Designing a nanobody against a DUF2017 domain-containing protein

Our target is a DUF2017 domain-containing protein from Verrucomicrobiae, and the sequence we use may be just one domain of it.

Target sequence: MKARRLDDGGMSVILDQREWRIFSALLAQYASGLDRPPPPSHSSKDPLIEESNTWLREMQATHRQNLVKRAATWLETGSSSSTEDSSQKMLRLSGHDVEWMLQVFNDLRVSHWMLLGCPNEVDLKGEKWTEAQLPSVWSMGLCGMFQSLLLQALNGSGKPGDPSGDELTP

The site is largely helical, taking in residues from R18 to Q29 and from E131 to M145, with loop residues such as K125, E127, D162 and P163 alongside.

Our binder is a nanobody, numbered sequentially along its chain, and at the outset it cannot be placed reliably on the target.

Starting nanobody: QVQLQESGGGLVQPGGSLRLSCAASGDADNILVLGWYRQSPGKQRELVATIMYDDEKSHVYSVKGRFTISRENAKNAWYLQMNSLKPEDTGVYYCHAFTLTGEQSWGQGTQVTVSS

Here is the predicted structure of the unmutated complex.
Amino acid sequence: MKARRLDDGGMSVILDQREWRIFSALLAQYASGLDRPPPPSHSSKDPLIEESNTWLREMQATHRQNLVKRAATWLETGSSSSTEDSSQKMLRLSGHDVEWMLQVFNDLRVSHWMLLGCPNEVDLKGEKWTEAQLPSVWSMGLCGMFQSLLLQALNGSGKPGDPSGDELTP
Amino acid sequence: QVQLQESGGGLVQPGGSLRLSCAASGDADNILVLGWYRQSPGKQRELVATIMYDDEKSHVYSVKGRFTISRENAKNAWYLQMNSLKPEDTGVYYCHAFTLTGEQSWGQGTQVTVSS
Repeated sequence: MKARRLDDGGMSVILDQREWRIFSALLAQYASGLDRPPPPSHSSKDPLIEESNTWLREMQATHRQNLVKRAATWLETGSSSSTEDSSQKMLRLSGHDVEWMLQVFNDLRVSHWMLLGCPNEVDLKGEKWTEAQLPSVWSMGLCGMFQSLLLQALNGSGKPGDPSGDELTP
Repeated sequence: QVQLQESGGGLVQPGGSLRLSCAASGDADNILVLGWYRQSPGKQRELVATIMYDDEKSHVYSVKGRFTISRENAKNAWYLQMNSLKPEDTGVYYCHAFTLTGEQSWGQGTQVTVSS
């Protein structure tokens, strides 16, 4: 799979059929909603700190709902960058698409990490995982794969503040 | 959905070999990870080996060098080659699929007994 930054701040992403199915399935998993365990952070008995924590949780819930809606909408209407090649799928992502997709993959990874019990280290190929934990471990690996793809294209297209990377298409 | 069927279990002497097969039907192209699990008498089911959609393999320490997971792409079939079998390898062996949709499928299991 490949990704390349475009002149308009968007991105071209080339996936084979299996990679496309994985990519779209991860977005569909997110669009169906997440059952997220409580964060590892602690409640405070200070009423002022607890009020701030409640407000932050509400803001985070609202932001997540917006991401869920973006993923669902994109799967229904925005994934139309189908190519003629049956072996490859070419996606044209706007800069806004890349931004929210990175947040979706990150939130999906964090949600699975929380389901694993917030481990200090996640060895995605390790043997210490129970059968109930393995789906989350594999989902984290797949999300990380697509995050790395998008981030490498953003970084490989240029240094911070450089719009003229070699991977840009005229 | 994916349906899985194991075969190749049986009775074997210590030091012997068996080859387990897992045949997939239905939406088998959706399989991201196929795993072999075993349940020894009186224990919980445990992972033995996995193979990813890109052929990356992993084996638990207790079977490393003795067991090998593999797949046959053309037949939607996966294998567990078990060599140098020990009595502690006795149990029911299950194949398991994790799919693109996040769904899991289990086979019915095949009995492996290692006994003199």

Every structure and outcome here is computed rather than measured, so real binding may differ. Each candidate adds substitutions to the incumbent, the best design so far, and is compared with it.

Candidate 1. We begin with D29S in CDR1 and F98L/L100H in CDR3, and predicted affinity falls. Together they remove a negative charge, shrink an aromatic side chain and make a hydrophobic position more polar. Neither design settles into a convincing complex, so we have no contacts to explain the difference. The starting design remains the incumbent.

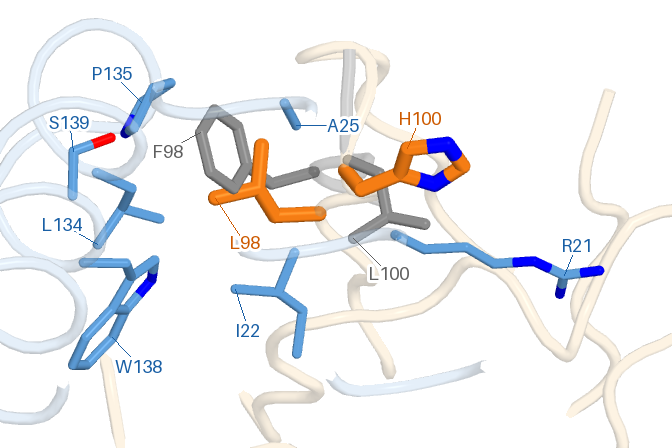
L100H and F98L near target R21, I22, P135 and W138, with old side chains in gray, new ones in orange and target residues in blue. Each close-up shows one of several predicted models, with close polar atoms joined by dashes; only those that persist from model to model count as bonds in the text.

Candidate 2. With M52W/D54F/S58Y in CDR2 and G102L in CDR3, predicted affinity rises sharply. A well-defined complex appears. The binder's W52 lies against target W138 and L142, Y58 rests on K125 and hydrogen-bonds to E127, and L102 meets L26 and Q29. F54 finds no consistent partner. Larger side chains plausibly anchor the binder at several points, though we cannot divide the credit. All four are carried forward.

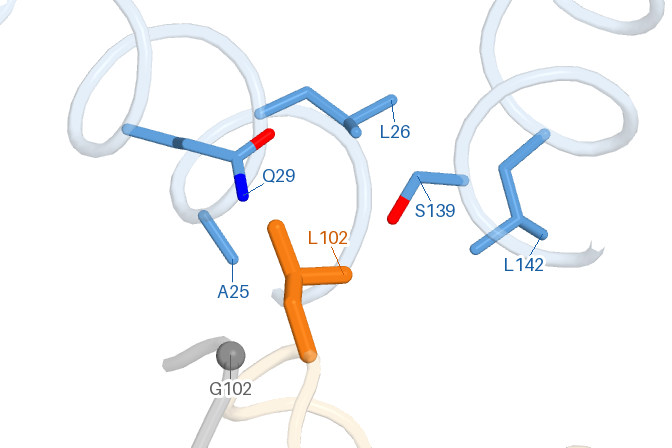
G102L beside target A25, L26 and Q29.

Candidate 3. Next comes E56N alone, in CDR2, and predicted affinity falls steeply. The binder's E56 has no lasting contact with the target, yet trading its charge for a neutral amide leaves the whole placement uncertain. The contacts do not explain this, and we keep the incumbent.

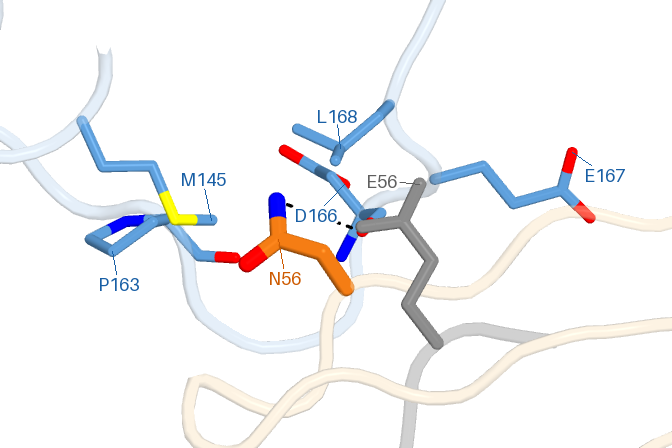
E56N near target M145, P163 and L168.

Candidate 4. Y53W/D55G/E56N changes three CDR2 positions, and predicted affinity rises. The binder's Y53 touches target R18 and I22; the larger W53 keeps both and also reaches L142 and M145, while W52 gives up L142. N56 now hydrogen-bonds to target D162, and G55, like the aspartate before it, has no regular partner. The wider hydrophobic coverage may help, and evidently E56N can be accommodated in different company. This is our new incumbent.

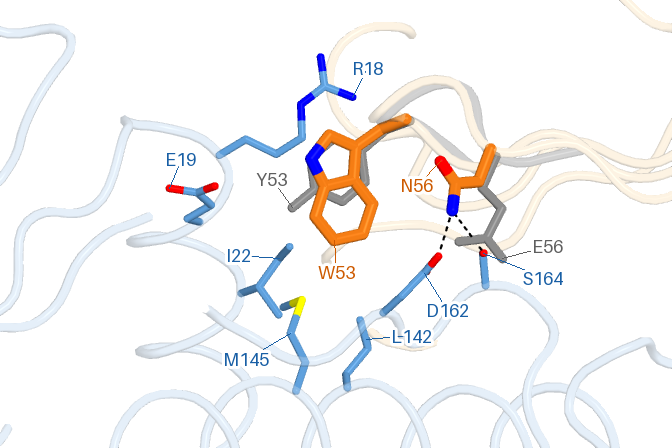
Y53W and E56N with target R18, I22, L142, M145 and D162.

Candidate 5. For L32E/F54N/H96Y/L100F, spread over all three CDRs, predicted affinity holds about level. The binder's E32 and F100 keep their predecessors' partners, R18/I22 and R21/I22 respectively. Y96 adds target L134 and a hydrogen bond to W138, and W52 regains L142. On the other side, N54 only grazes target P163, where F54 sits in the incumbent. I31 loses its backbone hydrogen bond to R18, W53 loses I22, and F98 loses L142. Gains and losses may cancel, and the incumbent stays.

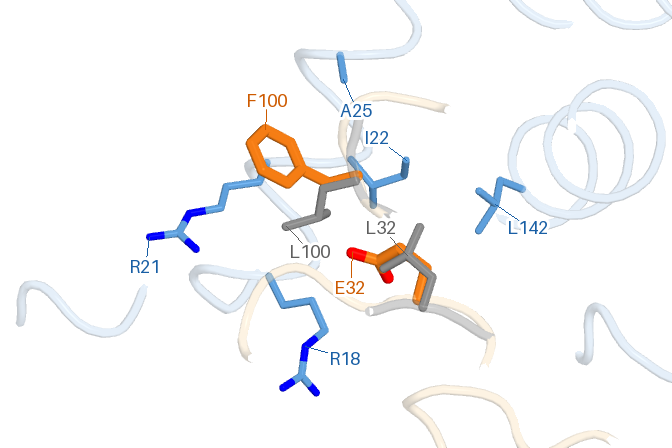
L100F and L32E near target R18, R21 and I22.

Candidate 6. Now we take I31P/F54G/N56G/F98W, and predicted affinity falls a long way. No dependable complex remains. Proline restricts the CDR1 backbone where I31 hydrogen-bonds to target R18. The glycines remove side chains that meet P163 and D162, and tryptophan may crowd the place where the binder's F98 fits against P135, W138 and L142. Any of these could contribute, and none is kept.

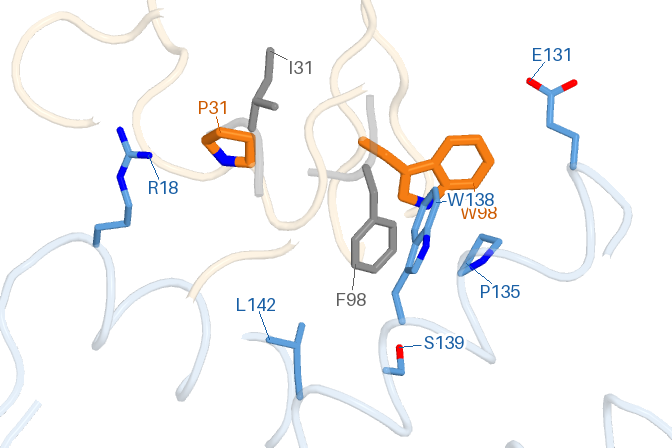
F98W and I31P with target R18, P135, W138 and L142.

Candidate 7. L32Q/F54E/Q104L gives a fall in predicted affinity. The binder's Q32 hydrogen-bonds to target R18 and still touches I22, but E54 lets go of P163. In CDR3, L104 spreads over L134, P135 and W138, at the cost of the hydrogen bond from Q104 to the backbone of E131. Elsewhere, W53 loses L142 and M145, and F98 loses L142. The new contacts apparently fail to repay these losses, so the incumbent stands.

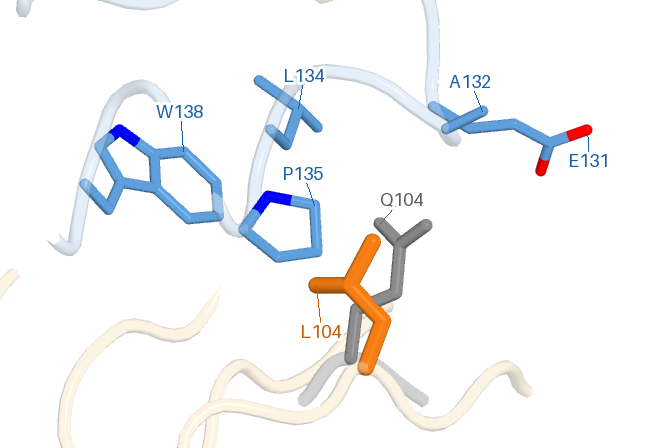
Q104L beside target E131, L134, P135 and W138.

Candidate 8. Under the single CDR2 substitution Y58L, predicted affinity falls. Leucine still leans on target K125, but it has no hydroxyl with which to hydrogen-bond to E127. The binder's framework W106 picks up L134, without making good the difference. This suggests that hydrophobic bulk is only part of what the tyrosine offers, and we retain Y58.

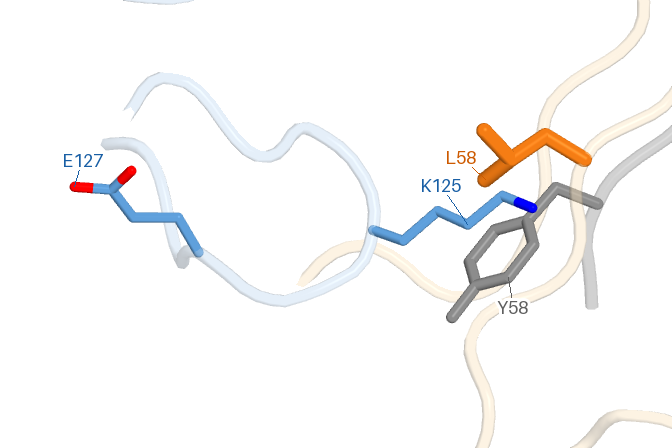
Y58L next to target K125 and E127.

Candidate 9. I31L/N56L/F98L puts a leucine in each CDR, and predicted affinity falls heavily. The binder no longer has a clear position. L56 cannot make the side-chain hydrogen bond to target D162, and L98 lacks the flat ring that lies against P135, W138 and L142. Residue 31 bonds to R18 through its backbone, so any effect there would probably be indirect. We stay with the incumbent.

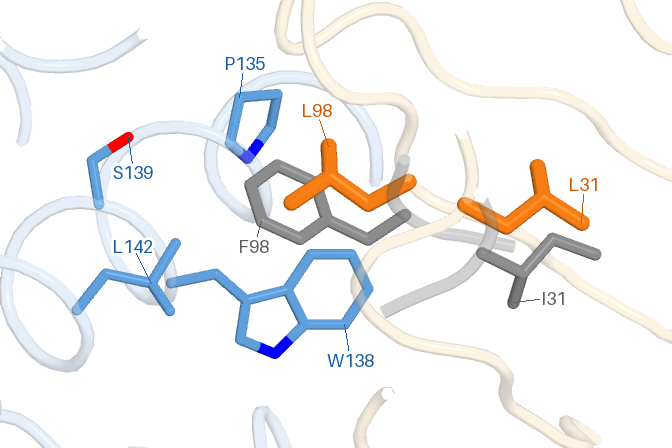
F98L and I31L, shown with target P135, W138 and L142.

Candidate 10. The substitutions are N56Y/F98I/L100W/L102I, and the fall in predicted affinity is large. Again the placement becomes unreliable. Three neighboring CDR3 contacts are reshaped at once: the binder's F98 loses its ring, L100 grows beside target R21 and I22, and L102 changes its branching beside L26 and Q29. Tyrosine also replaces the asparagine that bonds to D162. We cannot single out a cause, and the set is dropped.

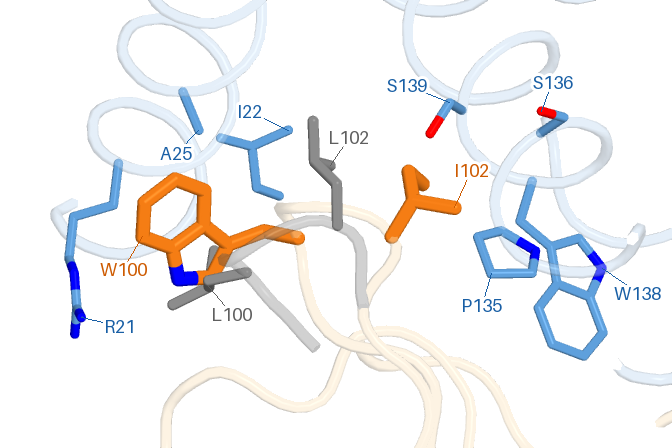
L102I and L100W, overlaid on the incumbent's pose, with target R21, I22, A25 and W138.

Candidate 11. On making L32T/V33L/F98Y, we see predicted affinity fall markedly. There is no trustworthy complex to inspect. In the incumbent, the binder's L32 covers target R18 and I22, while V33 and F98 both touch W138. Enlarging those two residues may overfill the space around that tryptophan, and the new hydroxyl may lack a partner. The incumbent is unchanged.

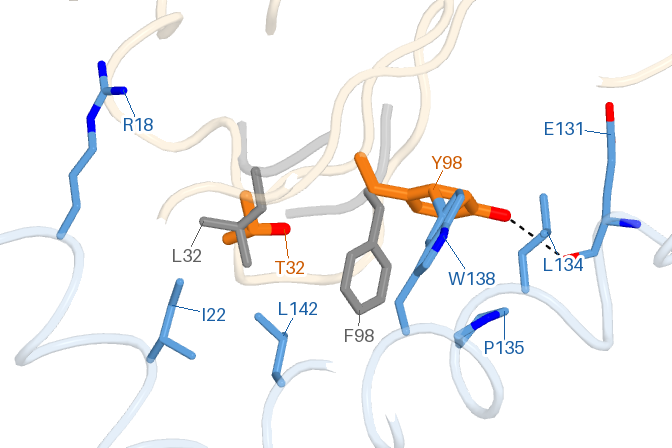
F98Y and L32T among target R18, I22, P135, W138 and L142.

Candidate 12. With V33I/F98Y/L100K, predicted affinity falls far below the incumbent's. The binding arrangement is again unresolved. Both of these neighbors of target W138 grow, and the binder's K100 would put a positive charge near target R21. F98Y is shared with the previous candidate, which makes it a suspect, but so is extra bulk at position 33. Nothing is carried forward.

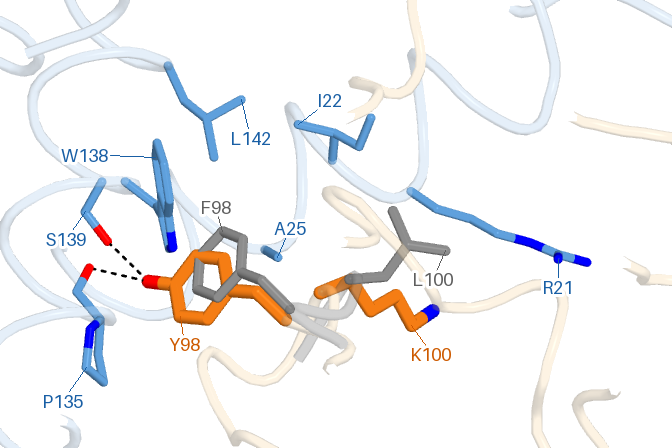
F98Y and L100K near target R21, I22, P135 and W138.

Candidate 13. L100T is a lone substitution in CDR3, and predicted affinity rises substantially. Threonine touches target R21 and I22 just as leucine does, and the only other change is that the binder's F98 loses L142. The contacts therefore do not account for the gain. Perhaps a shorter, partly polar side chain sits more comfortably beside the arginine, or shapes the loop better. The credit does belong to this substitution, and it enters the incumbent.

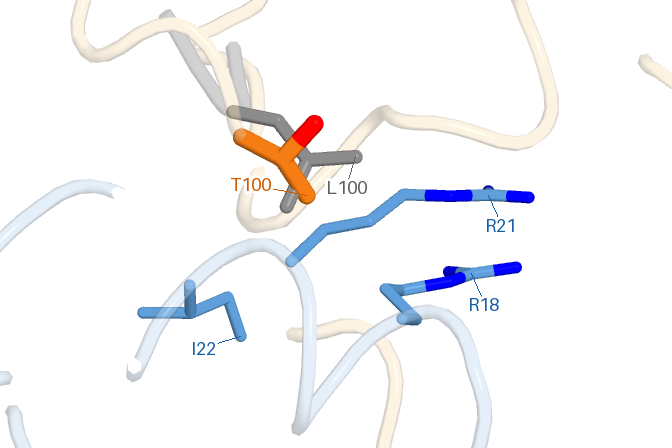
L100T beside target R18, R21 and I22.

Candidate 14. We turn to N30R/T50M/W53E/F54W, for which predicted affinity falls drastically. The binder cannot be positioned with any certainty. Its N30 hydrogen-bonds to target R21, where an arginine would face a like charge. W53 now spans R18, E19, I22, L142 and M145, a mostly nonpolar surface that glutamate would cover poorly. The other two substitutions add bulk near W138 and P163. Several causes are plausible, and we keep the incumbent.

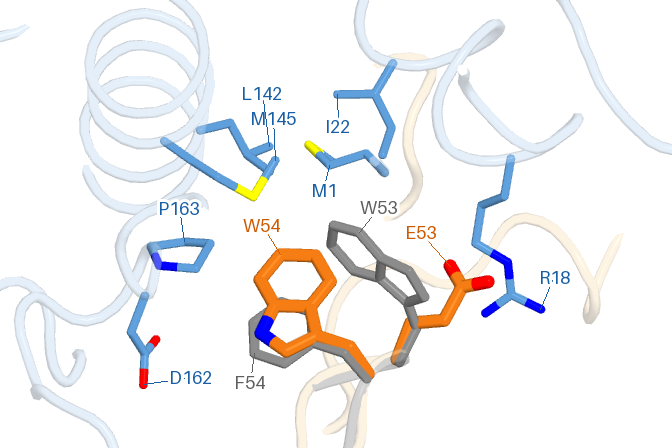
W53E and F54W, overlaid on the incumbent's pose, with target R18, I22, L142, M145 and P163.

Candidate 15. F54N/Y58S/L102M follows, and predicted affinity falls. The binder's N54 drifts from target P163, while S58 loses E127 and only brushes K125. M102 keeps A25 and Q29 but exchanges L26 for I22. W53 gains M1 and a hydrogen bond to E19, and framework L47 loses G126. A weaker hold on the target's loops is a likely cost, and these substitutions are set aside.

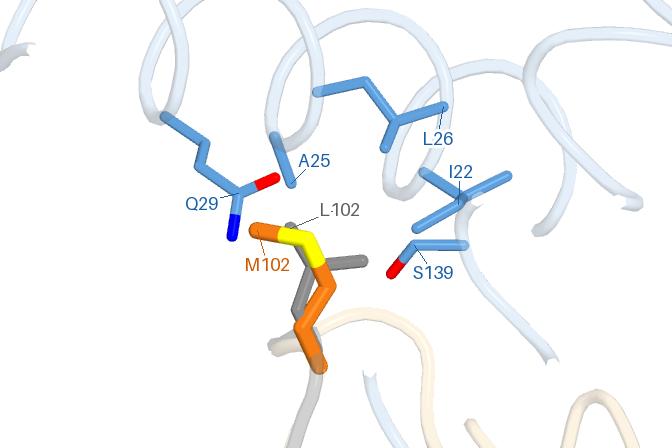
L102M with target I22, A25, L26 and Q29.

Candidate 16. Taken by itself, Y58S also makes predicted affinity fall. The binder's tyrosine lies along target K125 and E127 and hydrogen-bonds to the latter, whereas serine scarcely reaches K125. Serine has a hydroxyl, but apparently on too short a side chain. Together with Y58L, this suggests that both reach and a polar tip matter. Y58 stays.

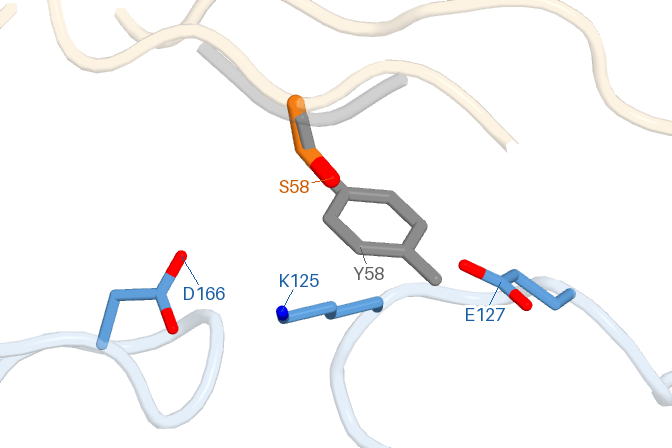
Y58S near target K125 and E127.

Candidate 17. L32F/Y58W/L102F enlarges one side chain in each CDR, and predicted affinity falls. The binder's F32 adds target L142 and F102 adds I22. D29 gains a salt bridge to R18 and a backbone hydrogen bond to R21, and W53 bonds to D16. However, W58 keeps only K125, W53 loses L142 and M145, and framework R45 loses its salt bridge to E131. The larger rings seem to shift the interface at the expense of useful contacts, so the incumbent holds.

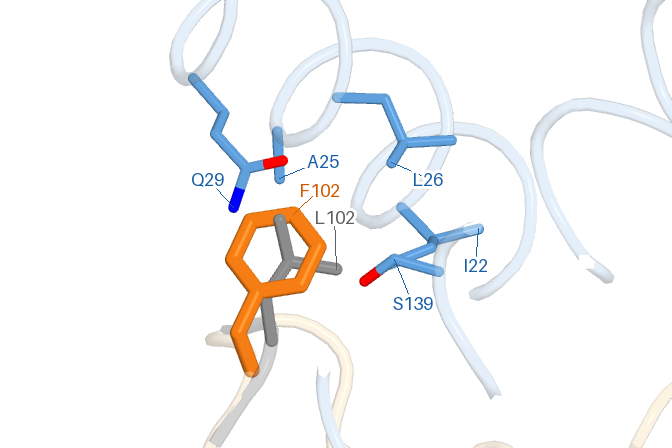
L102F with target I22, A25, L26 and Q29.

The best design overall is candidate 13, which carries M52W/Y53W/D54F/D55G/E56N/S58Y/L100T/G102L. Its predicted affinity is far above that of the start, and its interface is modelled with confidence.

Final nanobody: QVQLQESGGGLVQPGGSLRLSCAASGDADNILVLGWYRQSPGKQRELVATIWWFGNKYHVYSVKGRFTISRENAKNAWYLQMNSLKPEDTGVYYCHAFTTTLEQSWGQGTQVTVSS

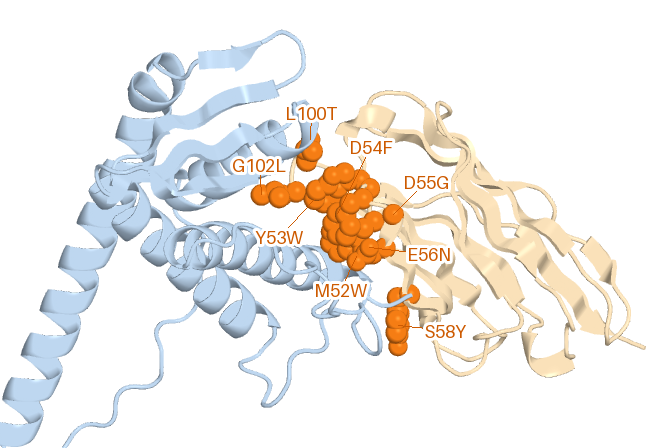
The final complex, with the target in pale blue, the binder in pale orange and side chains that differ from the start as orange spheres.

So what does this target want? The predictions favor a hydrophobic center, with the binder's V33, T50, W52 and F98 gathered around target W138, and a broad tryptophan at 53 linking I22 to L142 and M145. Along the target helix from R18 to Q29, they favor compact T100 and aliphatic L102, while CDR1 supplies L32, backbone hydrogen bonds to R18 and a hydrogen bond from N30 to R21.

Around that center, the binder's F54 rests on target P163, Q104 bonds to the backbone of E131, and framework R45 pairs with the charge of E131. Position 58 is best served by tyrosine, whose ring and hydroxyl reach K125 and E127. This preference and the one for T100 are the best supported, because they rest on single substitutions.

The predictions argue against shortening residue 58 or removing its hydroxyl. With less certainty, since these substitutions come in groups, they discourage replacing F98, enlarging V33, making residue 53 acidic and placing positive charge beside target R21. They favor side chains that fit their place and preserve the neighboring contacts over added bulk alone.